Designing a minibinder against a bacterial carboxypeptidase regulatory-like domain

The target is a bacterial carboxypeptidase regulatory-like domain-containing protein.

Target sequence: MERLITLICIVSLLFSCEKGTGTFVIKGKISDQTFQTGLEGAVISIYKVPIGTSDELFVESLTLPANGTYEFSVPREKMERYILRVDKPLYFPIEKNLYYSELSIEKDNLCDLGTKAMSWAKIHFKNNNPVPMDHFRYIKQEGLAACLSCCPSTTQNFYGSLDTTFYCVNNGNTTYSIYYWEMNTNNSGLKTTNTTAFDTTLIEVIY

Starting binder: DDEDDEEIIELNNEIHEEADGLSLADQRAVLKKNAAAQEASKAAGGKKKKAKKKLIRTRKKLLKAVRRLLAQ

Here is the predicted structure of the unmutated complex.
Amino acid sequence: MERLITLICIVSLLFSCEKGTGTFVIKGKISDQTFQTGLEGAVISIYKVPIGTSDELFVESLTLPANGTYEFSVPREKMERYILRVDKPLYFPIEKNLYYSELSIEKDNLCDLGTKAMSWAKIHFKNNNPVPMDHFRYIKQEGLAACLSCCPSTTQNFYGSLDTTFYCVNNGNTTYSIYYWEMNTNNSGLKTTNTTAFDTTLIEVIY
Amino acid sequence: DDEDDEEIIELNNEIHEEADGLSLADQRAVLKKNAAAQEASKAAGGKKKKAKKKLIRTRKKLLKAVRRLLAQ
């Protein structure tokens, strides 16, 4: 009797000692930093990444209300990390890693994030009377930088004939400016615009 | 007058070429100052010879500043 009761208690403890017990509560507000509101209508998703893999396993998602608040309650699983992703058309996507060692089952895990509306500068350069020795240069003065899809921040060089158009992503309702110059001439200048959110704004240099 | 035009262009080339060695922040600051000097020269209008001499002086100072920053 006593040994059987003791064995049952030990077996019960072993079953209840699974690493996945408990719940992570992950919550916060996702802000629209362009319009100073909640990011209404965005989809926020949570993924889990098992230790020793690069697999991203979908757990749950929801659509953000007008105030941008969200809450996920997910079973605790020993993972390398969890990932929050926020997506809304014409807004920069958000990706946030939540490493397992940083999460608690004893208190809410607060995670406030924000993003901005996209805009674009449409850059058009045209050499009216090209000769092969012509050398046109520009550098971004103001504008979104340090992203894979950003236009380069360093000086760019063009030679001879040119008639080109390209698009540079920018934060909505912010300044975009370039400094341009033509070597062996006194032709240089600063072109500045404000790129309206969700829209494309032209910057043109005809030289 | 043609000699001033050549010097204006040569100083402009030197400023731009040497600024390539600066940090991006210093490049932007230098190029913005050069643009302002050029705009001031254009705004002078009918005093072309005096405006060219002033632009040359300003670009010489700016080139010296670029070289000082590069020596840091």
């Amino acid at each position: 009797m006593e040994r059987l009761i003791t064995l049952i208690c030990i077996v019960s403890l072993l079953f209840s000692c699974e690493k996945g017990t408990g719940t992570f509560v992950i919550k916060g507000k996702i802000s629209d930093q362009t319009f100073q509101t909640g990011l209404e209508g965005a989809v926020i998703s949570i993924y889990k990444v098992p230790i020793g893999t690069s697999d991203e396993l979908f757990v749950e998602s929801l659509t953000l209300p007008a105030n941008g608040t969200y809450e996920f309650s997910v079973p605790r699983e020993k993972m390398e990390r969890y990932i929050l992703r926020v997506d809304k058309p014409l807004y920069f996507p958000i990706e946030k890693n939540l490493y397992y060692s940083e999460l608690s089952i004893e208190k809410d895990n607060l995670c406030d994030l924000g993003t901005k509306a996209m805009s674009w500068a449409k850059i058009h350069f045209k050499n009216n009377n090209p000769v092969p020795m012509d050398h046109f240069r520009y550098i971004k003065q103001e504008g979104l930088a340090a992203c894979l899809s950003c236009c380069p921040s360093t000086t760019q060089n063009f030679y001879g004939s040119l008639d080109t158009t390209f698009y540079c992503v920018n934060n909505g309702n912010t300044t975009y400016s370039i400094y341009y110059w033509e070597m062996n001439t006194n032709n240089s200048g600063l072109k500045t615009t404000n790129t309206t959110a969700f829209d494309t704004t032209l910057i043109e240099v005809i030289y | 007058d043609d000699e001033d035009d050549e010097e204006i262009i040569e100083l402009n080339n030197e400023i731009h070429e040497e600024a390539d060695g600066l940090s991006l922040a210093d490049q932007r600051a230098v190029l913005k100052k050069n643009a302002a000097a050029q705009e001031a020269s254009k705004a002078a209008g009918g005093k072309k010879k005096k405006a060219k001499k002033k632009l040359i002086r300003t670009r010489k100072k700016l080139l010296k500043a670029v070289r000082r920053l590069l020596a840091q």

Every structure and effect described here is computed by a predictive model rather than measured.

Round 1 mutates the binder's Leu24 to Phe. This leucine, in helix 2, rests against Ser153 and Thr154 in a target loop. The Phe24 binder is predicted to be weaker than the template, the best design so far, which is still the starting sequence. The ring touches only Thr154, and binder Arg28 loses its hydrogen bond to the backbone of target Lys140. A bulkier side chain probably shifts how the helix sits.

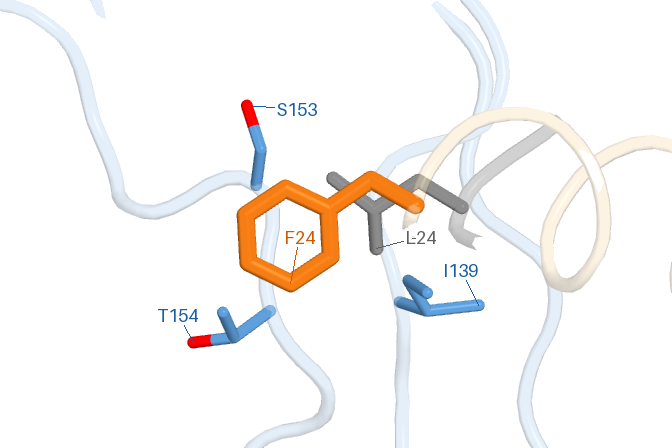
Leu24 to Phe near target Ile139, Ser153 and Thr154, with the old side chain gray, the new one orange and target residues blue. Throughout, dashed lines are the polar contacts of just the one model drawn; a bond that most other predictions lack is treated as absent in the text.

Round 2 changes Arg28 to Asn, one turn further along. Besides bonding to the target's Lys140 backbone, the arginine lies against Gln141. The variant shows a computed loss in affinity. Asparagine only grazes target Ile139, Lys140 and Gln141, and seems too short to deliver a hydrogen bond to that strand.

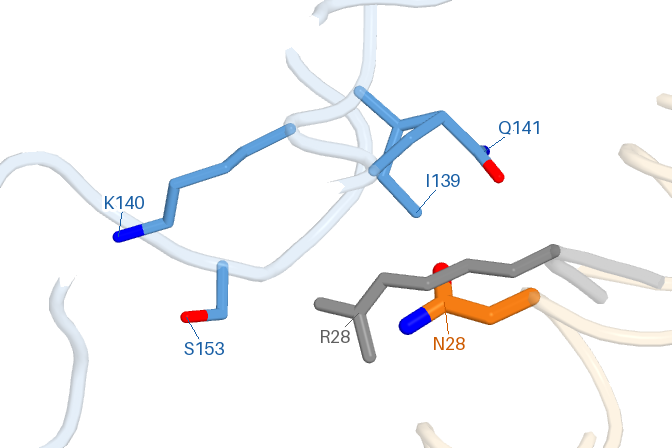
Arg28 to Asn, with target Ile139, Lys140, Gln141 and Ser153.

Round 3 takes Glu17 to Pro in helix 1, where the glutamate leans on target Met183. The prediction is a much worse binder. No reliable complex emerges, so there are no new contacts to read. Proline lacks the amide hydrogen that a helix needs, and may distort this one.

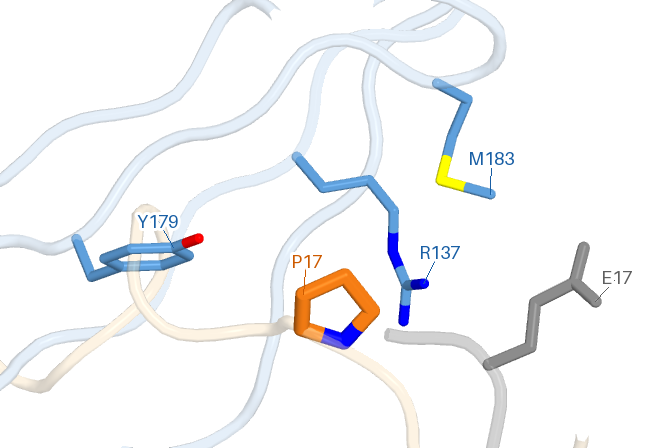
Glu17 to Pro, overlaid on the template's pose, with target Arg137, Tyr179 and Met183.

Round 4 mutates Ile9 to Tyr. The isoleucine, early in helix 1, sits against the target's loop residues Asn184 and Thr185. Predicted affinity decreases sharply relative to the template. The binder's placement becomes uncertain, perhaps because a large, rigid ring cannot fit so close to the loop.

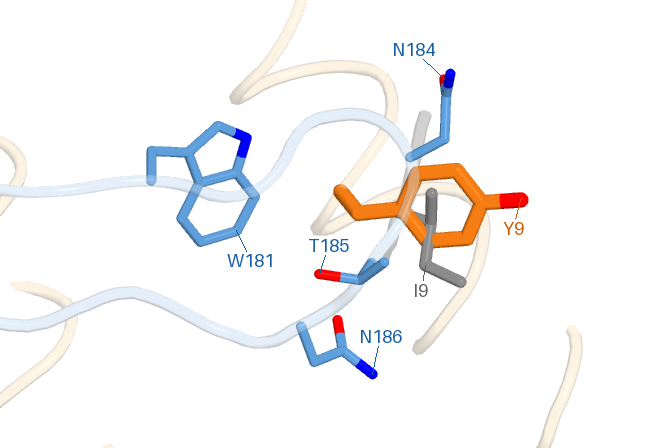
Ile9 to Tyr, with target Trp181, Asn184, Thr185 and Asn186.

Round 5 tries Ile9 to His at the same contact with target Asn184 and Thr185. This binder is expected to be far weaker than the template. Again no trustworthy pose is found. A smaller, more polar ring appears to be no substitute for a compact aliphatic side chain.

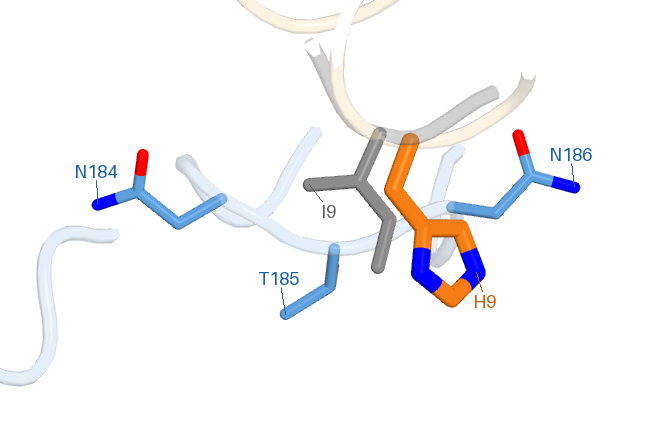
Ile9 to His, with target Asn184, Thr185 and Asn186.

Round 6 changes Asp20 to Phe, replacing a helix 1 residue that forms a salt bridge with target Arg137. The variant shows essentially no change in computed affinity, and the template stays. The ring lies against target Arg137, Thr155 and Trp181, while binder Asn13 loses touch with target Met183, and binder Leu31 with Trp181. The new packing plausibly just offsets these losses and the missing charge pair.

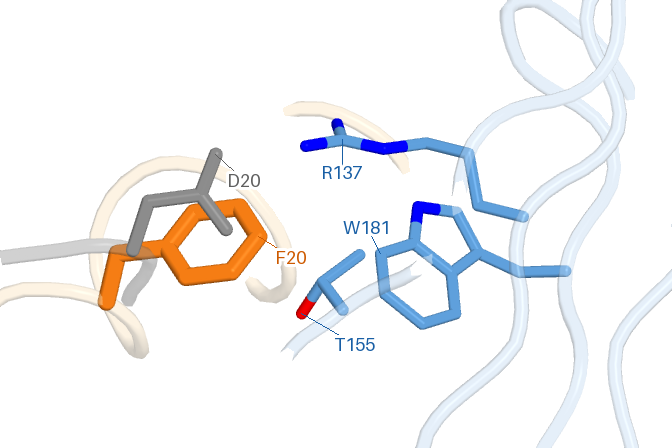
Asp20 to Phe, with target Arg137, Thr155 and Trp181.

Round 7 combines Asn13 to Lys, Asp20 to Leu, Arg28 to Ser and Ala35 to Gly. On the target, Asn13 touches Met183 and hydrogen bonds to Asn184, including its backbone. Asp20 pairs with Arg137, Arg28 holds Lys140 and Gln141, and Ala35 rests on Tyr179. The set gives a much worse binder in the prediction, with no dependable pose. Several polar anchors change at once and glycine tends to loosen a helix, so no single mutation can be blamed.

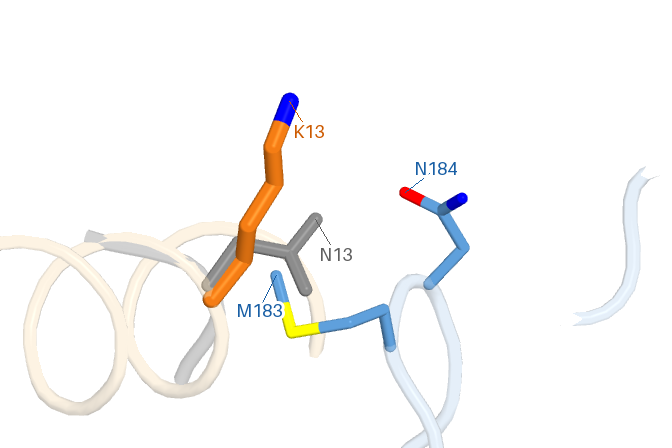
Asn13 to Lys, overlaid on the template's pose, with target Met183 and Asn184.

Round 8 makes Ile9 to Asn, Asn13 to Phe, Leu31 to Thr and Gln38 to His. The first two positions meet the target loop from Met183 to Thr185. Leu31 covers target Tyr179 and Trp181, and Gln38 hydrogen bonds to target Asn186 and Ser188. Modelled affinity falls steeply, and the complex is no longer convincing. Losing hydrophobic surface and hydrogen bonding partners together is a likely cause, though their shares are unknown.

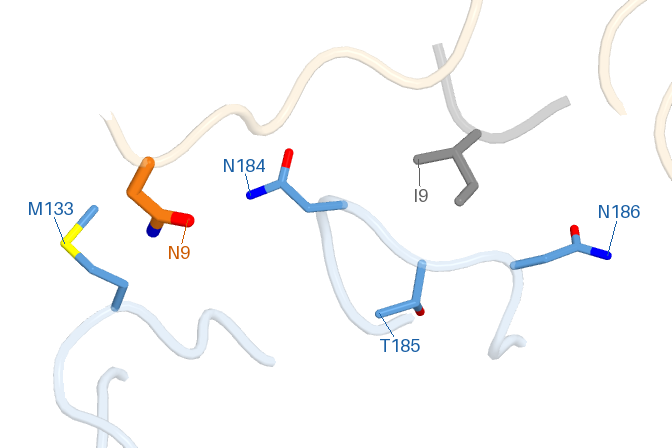
Ile9 to Asn, overlaid on the template's pose, with target Met133, Asn184, Thr185 and Asn186.

Round 9 mutates Ile9 to Arg, again beside target Asn184 and Thr185. The Arg9 binder is predicted to be weaker than the template. It keeps both contacts, so these alone do not explain the loss. A flexible chain may adapt where the rings could not, yet still fit less snugly than isoleucine.

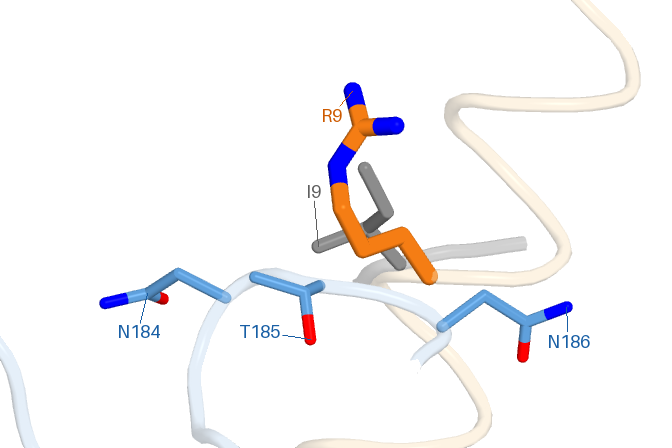
Ile9 to Arg, with target Asn184, Thr185 and Asn186.

Round 10 changes only Asn13 to Glu, replacing the amide that bonds to target Asn184 and touches Met183. The computed result is a large loss in affinity, without a credible pose. Asparagine both donates and accepts hydrogen bonds, whereas the longer, charged glutamate only accepts, which probably makes it a poor partner for this loop.

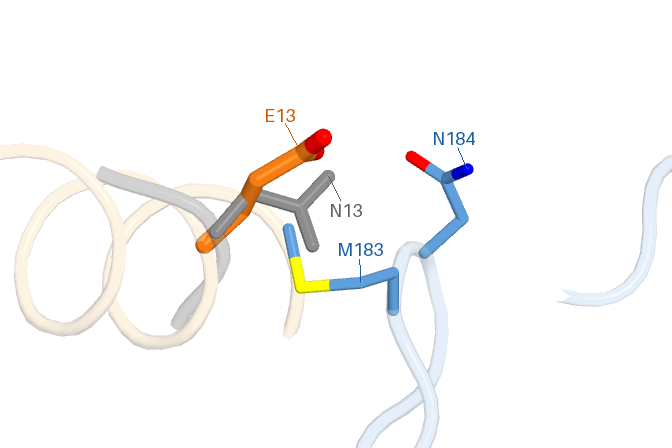
Asn13 to Glu, with target Met183 and Asn184.

Round 11 takes Leu24 to Ser, at the contact with target Ser153 and Thr154. The prediction is a worse binder. Serine makes no lasting contact, and binder Arg28 again loses its bond to the target's Lys140 backbone. Since larger and smaller residues share this effect, leucine may be the right size to position helix 2.

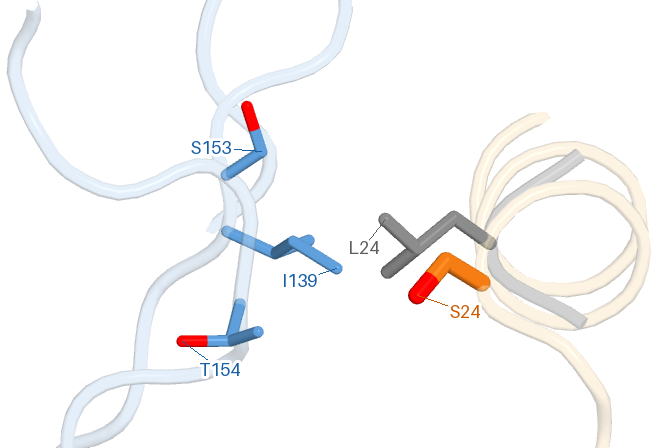
Leu24 to Ser, with target Ile139, Ser153 and Thr154.

Round 12 combines Ile8 to Met, Ile9 to Val, Leu31 to Tyr and Lys32 to Leu. Ile8 touches target Asn186, Ile9 meets Asn184 and Thr185, Leu31 covers Tyr179 and Trp181, and Lys32 has no consistent partner. Predicted affinity increases, and all four mutations enter the template. Tyr31 extends its packing to target Ile139, Leu32 reaches Gln141 and Leu190, and Val9 adds Asn186, which Met8 only brushes. Binder Leu24 slips off target Ser153, and Gln38 stops packing against Asn186. Broader coverage of the target's hydrophobic strand surface may explain the gain, but the credit belongs to the group.

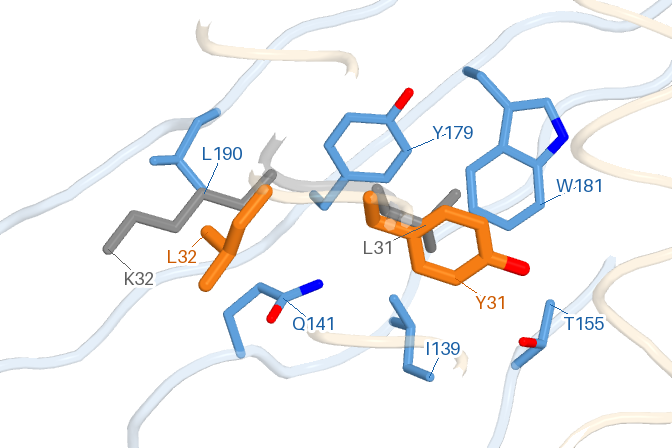
Leu31 to Tyr and Lys32 to Leu, with target Ile139, Gln141, Thr155, Tyr179, Trp181 and Leu190.

Round 13 makes Val9 to Met, Arg28 to Gln, Gln38 to Met and Thr58 to Val. Val9 lies along target Asn184 to Asn186, Arg28 now bonds to the backbones of Lys140 and Ser153, and Gln38 bonds to Asn186 and Ser188. Thr58, in helix 3, has no regular target contact. This binder is expected to be far weaker than the template, and no reliable pose is found. Shortening residue 28 and removing the amide at 38 could both contribute, but neither is isolated here.

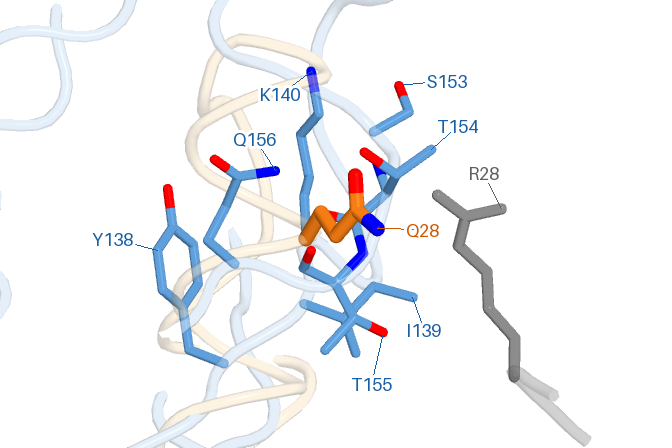
Arg28 to Gln, overlaid on the template's pose, with target residues including Ile139, Lys140, Ser153 and Thr154.

Round 14 changes Tyr31 to Ile, where the ring spans target Ile139, Tyr179 and Trp181. The variant shows a computed loss in affinity. Isoleucine touches the same residues, but its neighbours rearrange. Binder Leu32 leaves target Leu190, and hydrogen bonds from Asn34 to target Tyr179 and from Gln38 to the Ser188 backbone disappear. Binder Arg28 and Lys42 gain bonds to the target backbone at Gln141 and Ser188. The broad ring probably seats helix 2 better.

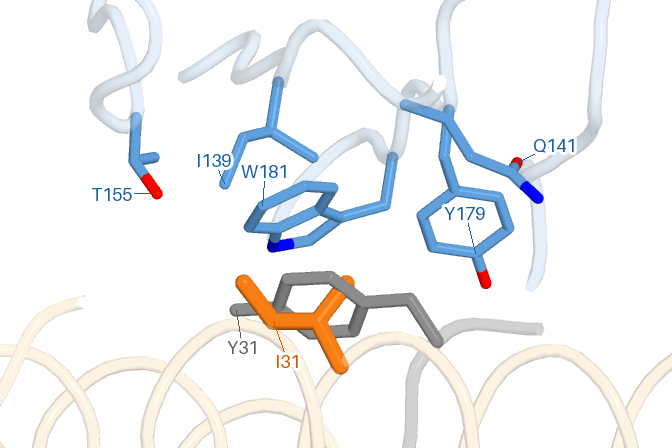
Tyr31 to Ile, with target Ile139, Gln141, Thr155, Tyr179 and Trp181.

Round 15 mutates Ser41 to Phe, at a helix 2 position with no persistent target contact. The prediction is a better binder, and Phe41 joins the template. The ring only skims target Asn186. The backbone of binder Arg28 gains a hydrogen bond to target Gln141, while Gln38 loses its bonds to Ser188. These contacts do not clearly account for the gain.

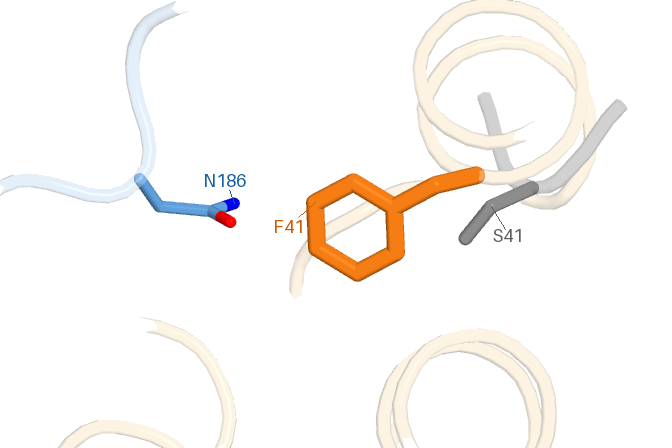
Ser41 to Phe, with target Asn186.

Round 16 combines Val9 to Ile, Ser23 to Pro, Leu32 to Lys and Ala65 to Glu. Val9 meets target Asn184 to Asn186, and Leu32 meets Gln141 and Leu190. Ser23, in a loop, and Ala65, in helix 3, do not engage the target. Predicted affinity is maintained, and the template is unchanged. Ile9 keeps valine's contacts, Lys32 only grazes Gln141, and Pro23 and Glu65 find no partner. Leu32 therefore looks dispensable, unless another mutation compensates.

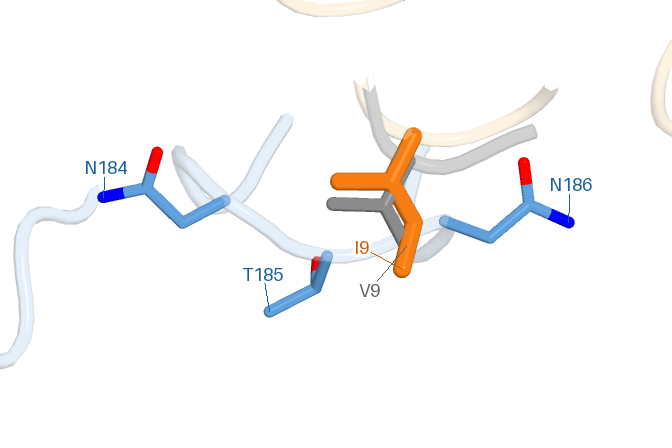
Val9 to Ile, with target Asn184, Thr185 and Asn186.

Round 17 makes Met8 to His, Asn13 to Thr, Arg28 to Ser and Tyr31 to Ile. Met8 brushes target Asn186, Asn13 bonds to Asn184, Arg28 bonds to Lys140, Gln141 and Ser153, and Tyr31 covers Ile139, Tyr179 and Trp181. This binder is predicted to be far weaker than the template and has no dependable pose. Three of these positions have already proved sensitive individually, so the damage may be cumulative.

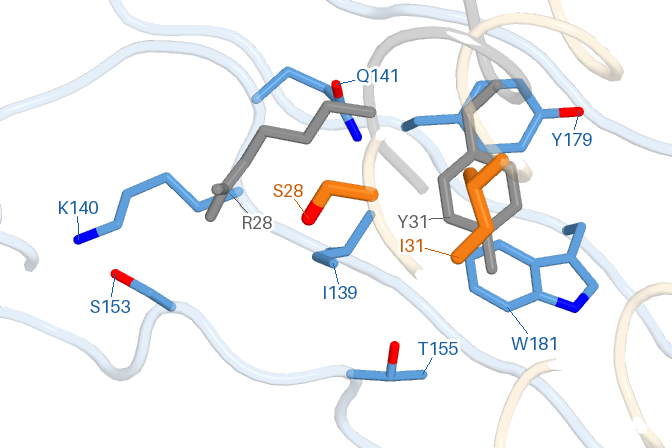
Tyr31 to Ile and Arg28 to Ser, with target residues including Ile139, Lys140, Gln141, Tyr179 and Trp181.

Round 18 changes Phe41 to Tyr, where the ring skims target Asn186. The variant shows no real change in computed affinity, so Phe41 stays. Tyrosine makes the same light contact, and its hydroxyl apparently adds nothing.

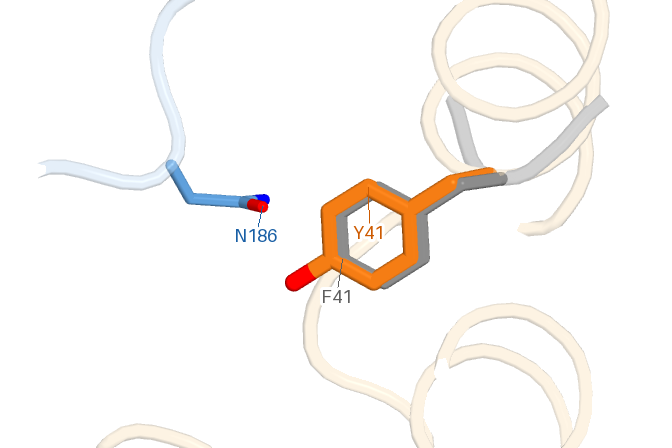
Phe41 to Tyr, with target Asn186.

The best design is the template from round 15, carrying Ile8 to Met, Ile9 to Val, Leu31 to Tyr, Lys32 to Leu and Ser41 to Phe. It is predicted to bind far better than the starting design, with a confidently modelled interface.

Final binder: DDEDDEEMVELNNEIHEEADGLSLADQRAVYLKNAAAQEAFKAAGGKKKKAKKKLIRTRKKLLKAVRRLLAQ

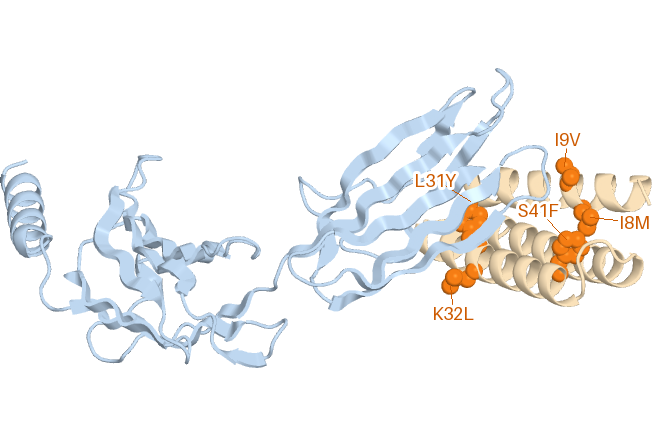
The whole final complex, with the target pale blue, the binder pale orange and the side chains that differ from the start as orange spheres.

For this target, the predictions favor a binder that holds the loop from Met183 to Asn186 with helix 1 and covers the strands with helix 2. Helix 1 does best with a compact, branched Val or Ile at 9 and the Asn amide at 13. Helix 2 does best with Leu at 24, a long Arg at 28 to reach the target backbone, and Tyr at 31 over target Ile139, Tyr179 and Trp181. Binder Asn12, His16, Asn34, Gln38 and Arg59 supply further hydrogen bonds, but none is tested alone. An aromatic residue at 41 is favored for unclear reasons, position 20 accepts Asp or Phe, and position 32 seems tolerant. The predictions argue against rings or Arg at 9, Glu at 13, Pro at 17, Phe or Ser at 24, a short side chain at 28, Ile at 31, and replacing several polar anchors at once.